Target, a sugar phosphate isomerase/epimerase from Actinomycetota (possibly one domain of it): MFTITGFADEIAHDLDEQIDLLKKLNIKHVEFRSAWDVKVLDLSQEQLDTAKEKLDAAGIKLSAVGSDLGKIQITDPFDEHLERARHGVEVAKFFGAKYIRMFSFFIPEGEDADQYRDEVIKRTRAMVELAEAGGITLLHENEKGIYGDTPERVKDLITTIDSPNYRSIYDAANYVQTGYKPFDEAWPIVKDYVDYVHVKDATVPTEDEPLGIITPAGQGDGQYPELIAELNKSGYNGFVSIEPHLGDFDEFGGLCGPDLWTSAYDALKKLLDDVNAQYN
Starting binder, a 64-residue miniprotein: MKTQAEYEDIFREGMRAYREERKRRGIPPGGSEQDLFRFLKENYPELRDEVSLGELIRLRQMFS

Computed backbone of the complex, before any changes:
Amino acid sequence: MFTITGFADEIAHDLDEQIDLLKKLNIKHVEFRSAWDVKVLDLSQEQLDTAKEKLDAAGIKLSAVGSDLGKIQITDPFDEHLERARHGVEVAKFFGAKYIRMFSFFIPEGEDADQYRDEVIKRTRAMVELAEAGGITLLHENEKGIYGDTPERVKDLITTIDSPNYRSIYDAANYVQTGYKPFDEAWPIVKDYVDYVHVKDATVPTEDEPLGIITPAGQGDGQYPELIAELNKSGYNGFVSIEPHLGDFDEFGGLCGPDLWTSAYDALKKLLDDVNAQYN
Amino acid sequence: MKTQAEYEDIFREGMRAYREERKRRGIPPGGSEQDLFRFLKENYPELRDEVSLGELIRLRQMFS
């Protein structure tokens, strides 16, 4: 059975508006990235208390903390970022979240990612040790520009760290943007490490659109019909997280508003319904 | 030469300006990242002259 969640901050900046649409759609989880134009790891304690009160009153739980951990250059100082990871673990515990989304550091332009492998491993292991101590699982998301932008490097990170508290978020659109067929080429490499799925789609890059174009799931080159069918058949019982990227460019993944967010939700439901999947 | 934070502020303002320009023209929400980057380079000399395409992509990813 799939559990639907999503980045509700693409609905609106205000948390009440985020909650209103989640309730209307009967979605009981949120991947909490930001509220009130403040990143989740930058919220004051008063703001964290308010967010928890509002989410609890609405019967909405965090599926994950949508952190920016690992979104610094690999050449930047790490000490302050490690303290940010420590805070992130405390925020996840505060909300009762099992997961924190994170990344594997930007690689300087024009340089070989493999040159930085040992430093990426060292920094990632340090953050994983904090998560282990807190009973939290870090989820590495594949993304363009970071060490873990290919399925091979995602597998390298996860198997080298070798911790039950370090798993993969699978983002099909991001694999399209890095030149992979997500189901035919990326999935076979990383499938054993996936605990969580982000749901957005993209078209294959072209000369005129070298990053492709983001689409609702199933309307791009993300191979979502094949992926959803395989997840259903194999008994995947984790989260599927709506990440629309269909609206105007803005902070925190952009702002699409409730109508476009609902369209992304409807696209996911169609994919699930087409294979007679159970979901909540 | 600007700090990372100063480039982020310029990029943030550029995204807002792009959004407002499309609204004035009656263009639906959205757009391609390539079209955004073209707009930014046309309207913000700092991003045109001091920031590579790879750095524009990284700046965009920091807001995701």

The binding site was mostly loops. One stretch of the target, D248 to G253, set two aromatic residues (F249 and F252) among three acidic ones (D248, D250 and E251). Nearby lay F106 and I107 with K71, Q73, E109 and K144, and beyond them a patch from E209 through I214. The binder met this surface with helices 1, 2 and 4 and the loop before helix 2.

Every structure and binding effect described here was calculated by a model; none was tested in the laboratory. Each round altered the parent sequence, meaning the best design so far. Changes made together shared one outcome, so their separate effects stayed uncertain.

### Round 1: R60K and M62E

Both changes fell in helix 4 of the binder. R60 packed against the target's F249, and M62 against its F106.

The variant was a poorer predicted binder, so the parent sequence stayed as it was. K60 and E62 still touched the same two target residues. A likely cost was the charge that glutamate brought to F106, where methionine had offered a nonpolar surface.

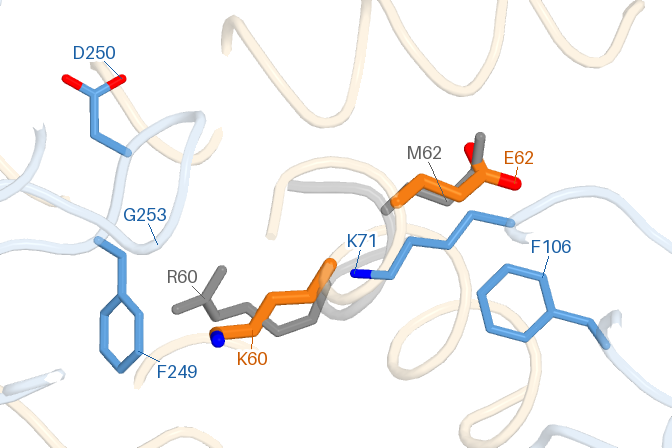
Round 1, R60K and M62E, near the target's F106 and F249: old side chains are gray, new ones orange and target residues blue. Only one of the repeated predictions is pictured each time, with dashes for its possible hydrogen bonds; only those that persist from model to model count as bonds in the text.

### Round 2: R12H and R58K

In helix 1, R12 formed a salt bridge with the target's E251. In helix 4, R58 packed on the target's Q73 and F106.

Together these changes were predicted to diminish binding, and neither was kept. H12 held E251 by a hydrogen bond but no longer by a salt bridge. K58 gained a hydrogen bond to the backbone of I107 yet lost Q73. Histidine is often uncharged, which probably made it a weaker partner for the acidic E251.

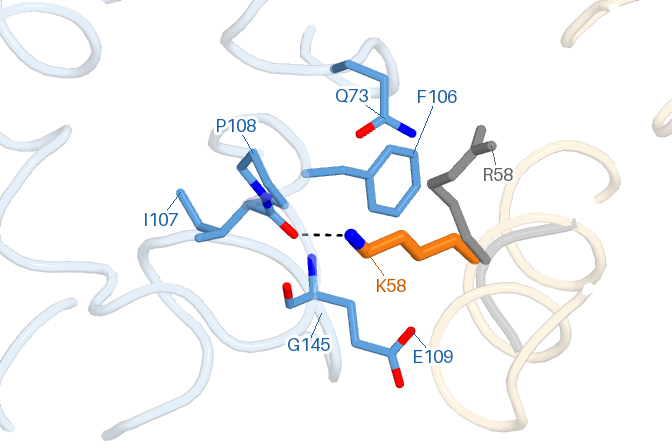
Round 2, R58K, with the target's Q73, F106 and I107.

### Round 3: R19M and G31D

R19, in helix 1, was bound to the target's acidic loop by a salt bridge with D250, a hydrogen bond to the backbone of F249 and packing on D248. G31, in the loop before helix 2, sat just within reach of F249.

Predicted binding dropped sharply, and the parent sequence was retained. The model gave no reliable placement for the variant, so its new contacts are unknown. Charge offers a plausible reason: one change removed a positive group from an acidic region and the other added a negative one.

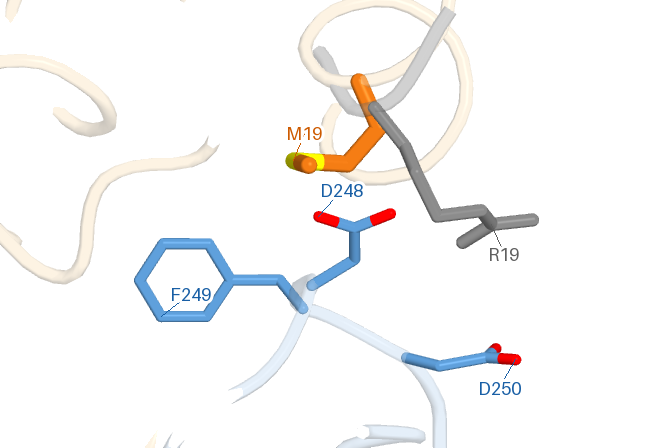
Round 3, R19M, with the target's D248, F249 and D250.

### Round 4: F37L and F63M

F37, in helix 2, packed on the target's L211. F63, near the end of helix 4, packed on E251 and paired backbone to backbone with F252 and G253.

This pair made a poorer predicted binder, and the parent sequence carried on. L37 had no lasting contact with the target, while M63 kept only the backbone bond to F252. Leucine is smaller than phenylalanine, which may explain the lost cover over L211.

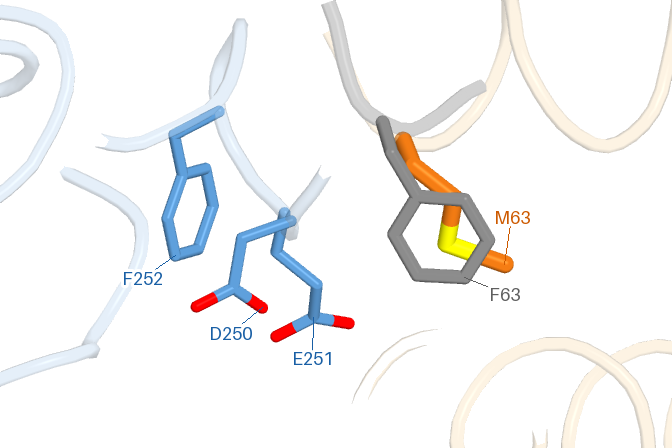
Round 4, F63M, with the target's D250, E251 and F252.

### Round 5: S32N and E55S

S32, in the loop before helix 2, hydrogen-bonded to the target's E209. E55, in helix 4, sat close to E109, a residue of the same charge.

The changes were predicted to diminish binding and were dropped. S55 removed the like-charge pairing and formed a hydrogen bond to E109, but N32 lost the bond to E209. Packing on the target's P210 and K144 also thinned. The missing E209 bond may have outweighed the gain at E109.

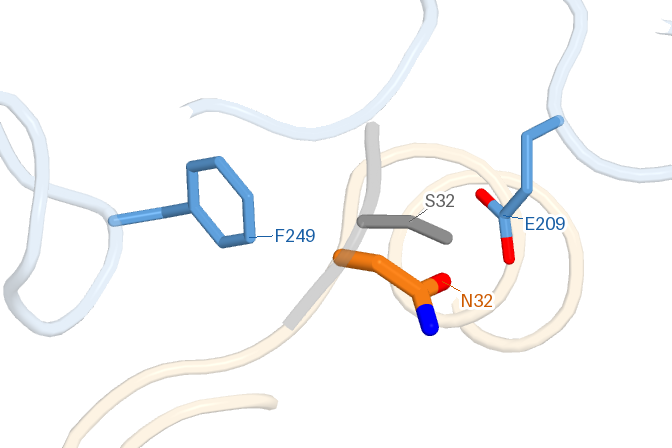
Round 5, S32N, with the target's E209 and F249.

### Round 6: M15E and F63E

M15, in helix 1, packed on the target's F249 and D250. F63 still held its place against E251, F252 and G253.

With both residues turned to glutamate, the design was a much poorer predicted binder, and the parent sequence was unchanged. No dependable contacts could be read from the model. The likely problem was repulsion, since both new negative charges were introduced beside the target's acidic D250 and E251.

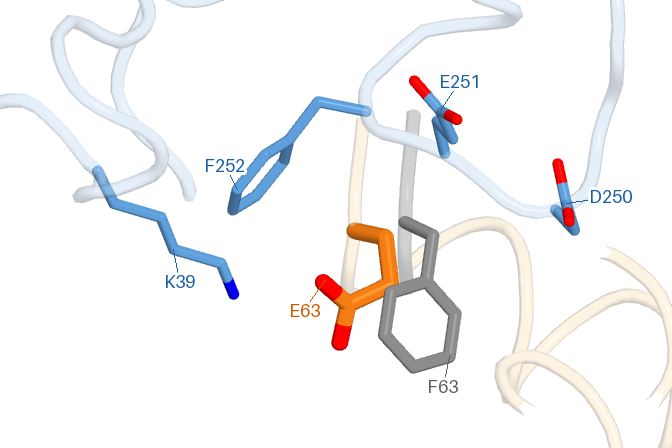
Round 6, F63E, with the target's K39, D250, E251 and F252.

### Round 7: L36V and I57L

L36, in helix 2, packed on the target's F249. I57, in helix 4, packed on K144 and L211.

Mild as these swaps look, they were predicted to diminish binding greatly, and the parent sequence was kept. The variant could not be placed with any certainty. All four side chains are nonpolar, so general chemistry does not account for the size of the drop.

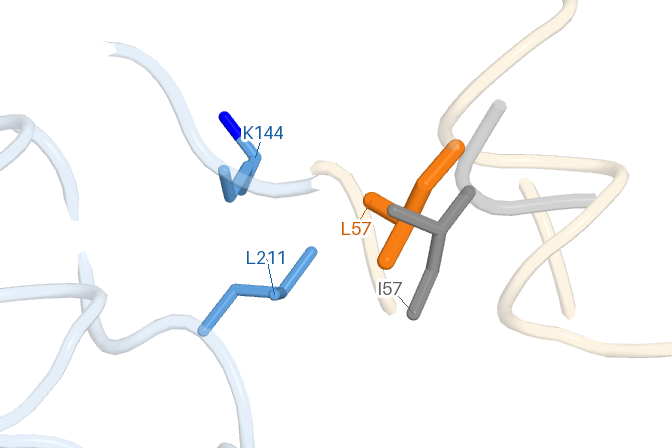
Round 7, I57L, with the target's K144 and L211.

### Round 8: V51N and S64P

V51, in a loop, had no steady contact with the target. S64, the binder's last residue, made a backbone hydrogen bond to K71.

The result was a poorer predicted binder, and both changes were discarded. N51 still touched nothing. P64 packed on the target's R33, E251 and F252, but its bond to K71 was gone, as were F63's backbone bonds to F252 and G253. Those lost hydrogen bonds probably cost more than the new packing returned.

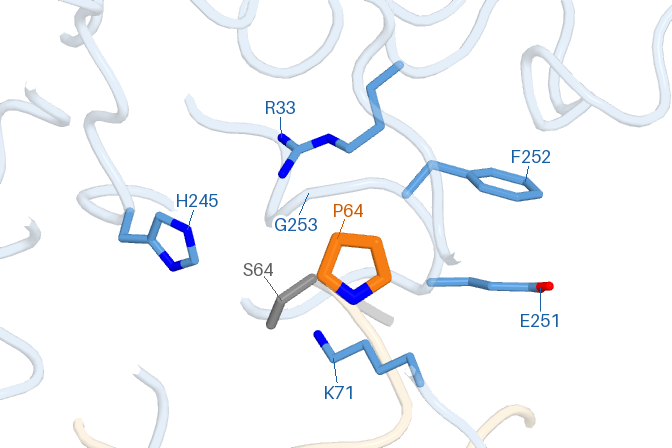
Round 8, S64P, with the target's R33, K71, E251 and F252.

### Round 9: R58Q and F63Q

R58 packed on the target's Q73 and F106. F63 packed on E251 and bonded to the backbones of F252 and G253.

Binding was again predicted to diminish, so the parent sequence stood. Q58 looked well settled, with hydrogen bonds to Q73 and the backbone of I107 and packing on F106. Q63, however, kept only its backbone bond to F252. Polar glutamine was probably a poor stand-in for the aromatic ring at 63.

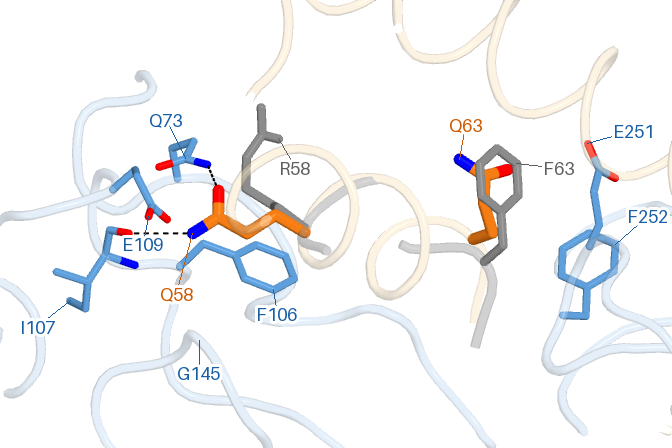
Round 9, R58Q and F63Q, with the target's Q73, F106, I107, E251 and F252.

### Round 10: R58Q and Q61A

R58Q was tried again, now beside Q61A. Q61, also in helix 4, made a backbone hydrogen bond to the target's K71 and packed on F106, E143 and K144.

This variant was a better predicted binder, and both changes entered the parent sequence. Q58 made the same contacts as in the previous round. A61 lost K144 but kept the rest, including the backbone bond to K71. Glutamine's ability to hydrogen-bond while packing on F106 may have helped.

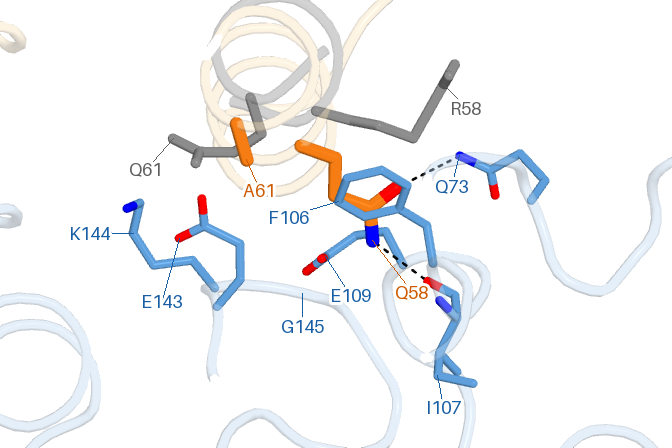
Round 10, R58Q and Q61A, with the target's Q73, F106, I107, E143 and K144.

### Round 11: Y18F, G30S and E50D

Y18, in helix 1, packed on the target's F249. G30, in the loop before helix 2, made a backbone hydrogen bond to D248. E50, in helix 3, touched nothing steadily.

The trio was predicted to boost binding, and all three changes were carried forward. The contacts do not clearly explain why: F18 and S30 sat looser against the target, and D50 remained clear of it. Elsewhere, the binder's R16 and R22 formed salt bridges with the target's D37 and D248, which may have compensated.

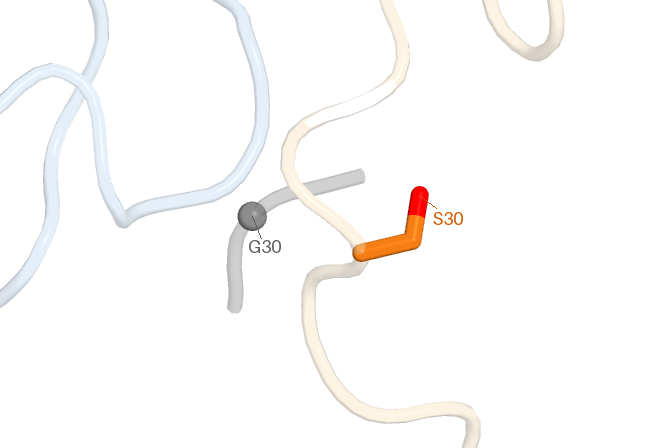
Round 11, G30S, with the old binder laid onto the new pose and no target residue close enough to be drawn.

### Round 12: P29K and S32A

P29, in the loop before helix 2, packed on the target's G247 and D248. S32 hydrogen-bonded to E209.

Despite a longer reach at 29, the variant was a poorer predicted binder and was set aside. K29 added packing on C256 and L260 and a hydrogen bond to the backbone of C256. A32 could not replace the serine's bond to E209, a likely part of the cost.

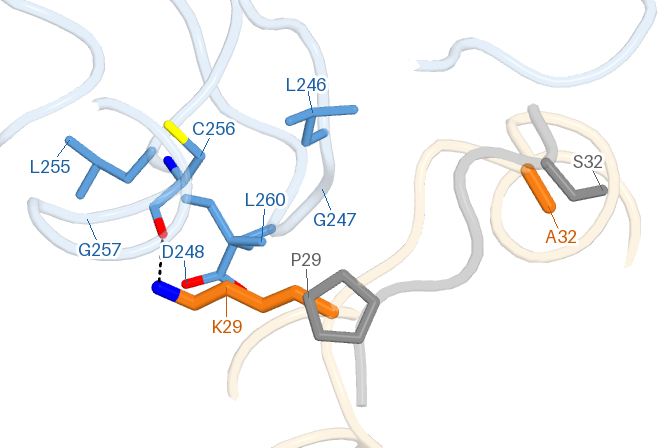
Round 12, P29K and S32A, with the target's G247, D248, C256 and L260.

### Round 13: K23R and G31R

K23, in helix 1, had no steady partner. G31 shared a backbone-to-backbone hydrogen bond with the target's I214.

Here the prediction was a boost to binding, and both arginines joined the parent sequence. R23 formed a salt bridge with D248, though R22 gave up its own. R31 kept the bond to I214 and added packing on I214 and L246. Positive charge probably suited this acidic side of the site.

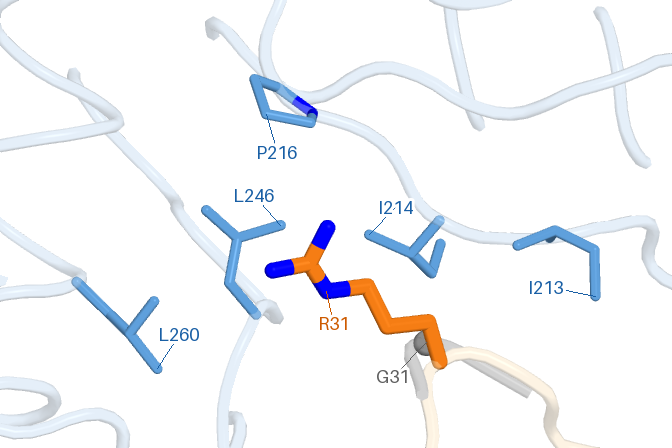
Round 13, G31R, with the target's I213, I214 and L246.

### Round 14: E8M and Q34M

E8, in helix 1, had no steady contact with the target. Q34, in helix 2, packed on P210.

The pair made a better predicted binder and was kept. M8 still touched nothing, and M34 stayed against P210, where a nonpolar side chain is a natural match. The binder's E33 also gained a salt bridge with K144, while R38 and R60 hydrogen-bonded to the backbones of D208 and F252.

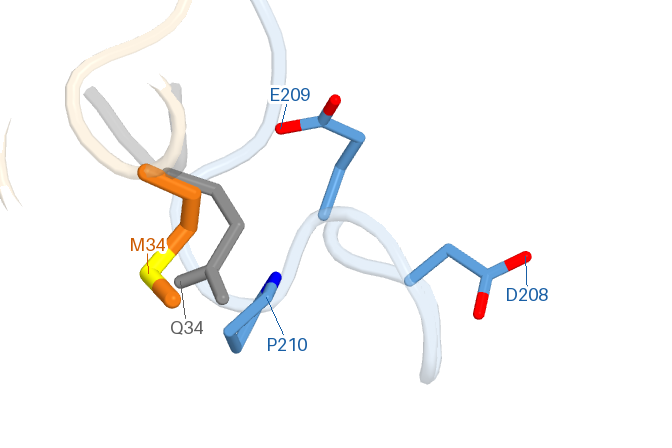
Round 14, Q34M, with the target's D208, E209 and P210.

### Round 15: M62W and F63Y

M62 packed on the target's F106. F63 packed on E251 and held the backbone of F252.

These larger side chains were predicted to diminish binding, and the parent sequence did not change. W62 added contacts with K71, and Y63 regained a backbone bond to G253. Against that, R60 lost its bond to F252 and S64 its bond to K71. The mixed contacts do not settle the matter, though added bulk may have disturbed these neighbors.

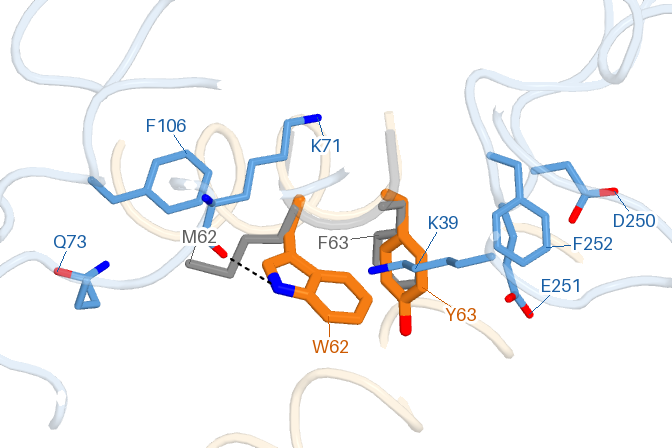
Round 15, M62W and F63Y, with the target's K71, F106, E251 and F252.

### Round 16: R19K, P29Q and F37V

R19 held D248, D250 and the backbone of F249. P29 packed on G247 and D248, and F37 on L211.

The triple variant was a much poorer predicted binder, and none of it was adopted. K19 kept the salt bridge with D250 but lost the bond to F249's backbone. Q29 kept its contacts, whereas V37 had none. Valine was probably too small to cover L211, as leucine may have been earlier.

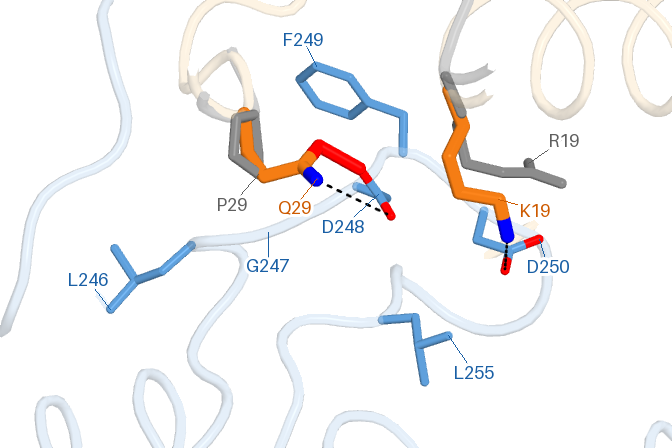
Round 16, R19K and P29Q, with the target's G247, D248, F249 and D250.

### The final design

The best design was the parent sequence from round 14, a far better predicted binder than the start. It carried E8M, Y18F, K23R, G30S, G31R, Q34M, E50D, R58Q and Q61A.

Final binder: MKTQAEYMDIFREGMRAFREERRRRGIPPSRSEMDLFRFLKENYPELRDDVSLGELIQLRAMFS

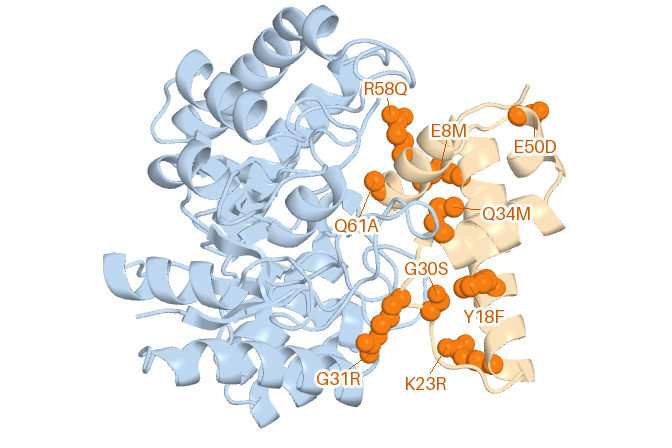
The whole final complex, with the target pale blue, the binder pale orange and the side chains that differ from the start shown as orange spheres.

### What this target wants from a binder

The predictions favor positive charge facing the target's acidic loop. Arginine is the best-supported choice at 19, where methionine and lysine both appeared in much poorer variants, and arginine at 12, 23 and 31 fits the same pattern. New negative charge here, as at 15, 31 or 63, is best avoided.

They also favor phenylalanine at 63, where methionine, glutamate, glutamine and tyrosine all came with losses, and at 37, where leucine and valine lost L211. Methionine suits 62 better than glutamate or tryptophan did, and a nonpolar residue suits 34, against P210. L36 and I57 are safest left alone, though they were only changed together.

Small polar groups matter too: serine at 32 for E209, and glutamine at 58 for Q73 and I107. Alanine at 61 is enough to keep the backbone bond to K71. Because every round combined changes, these remain preferences drawn from predictions, and single changes would be the clearest way to test them.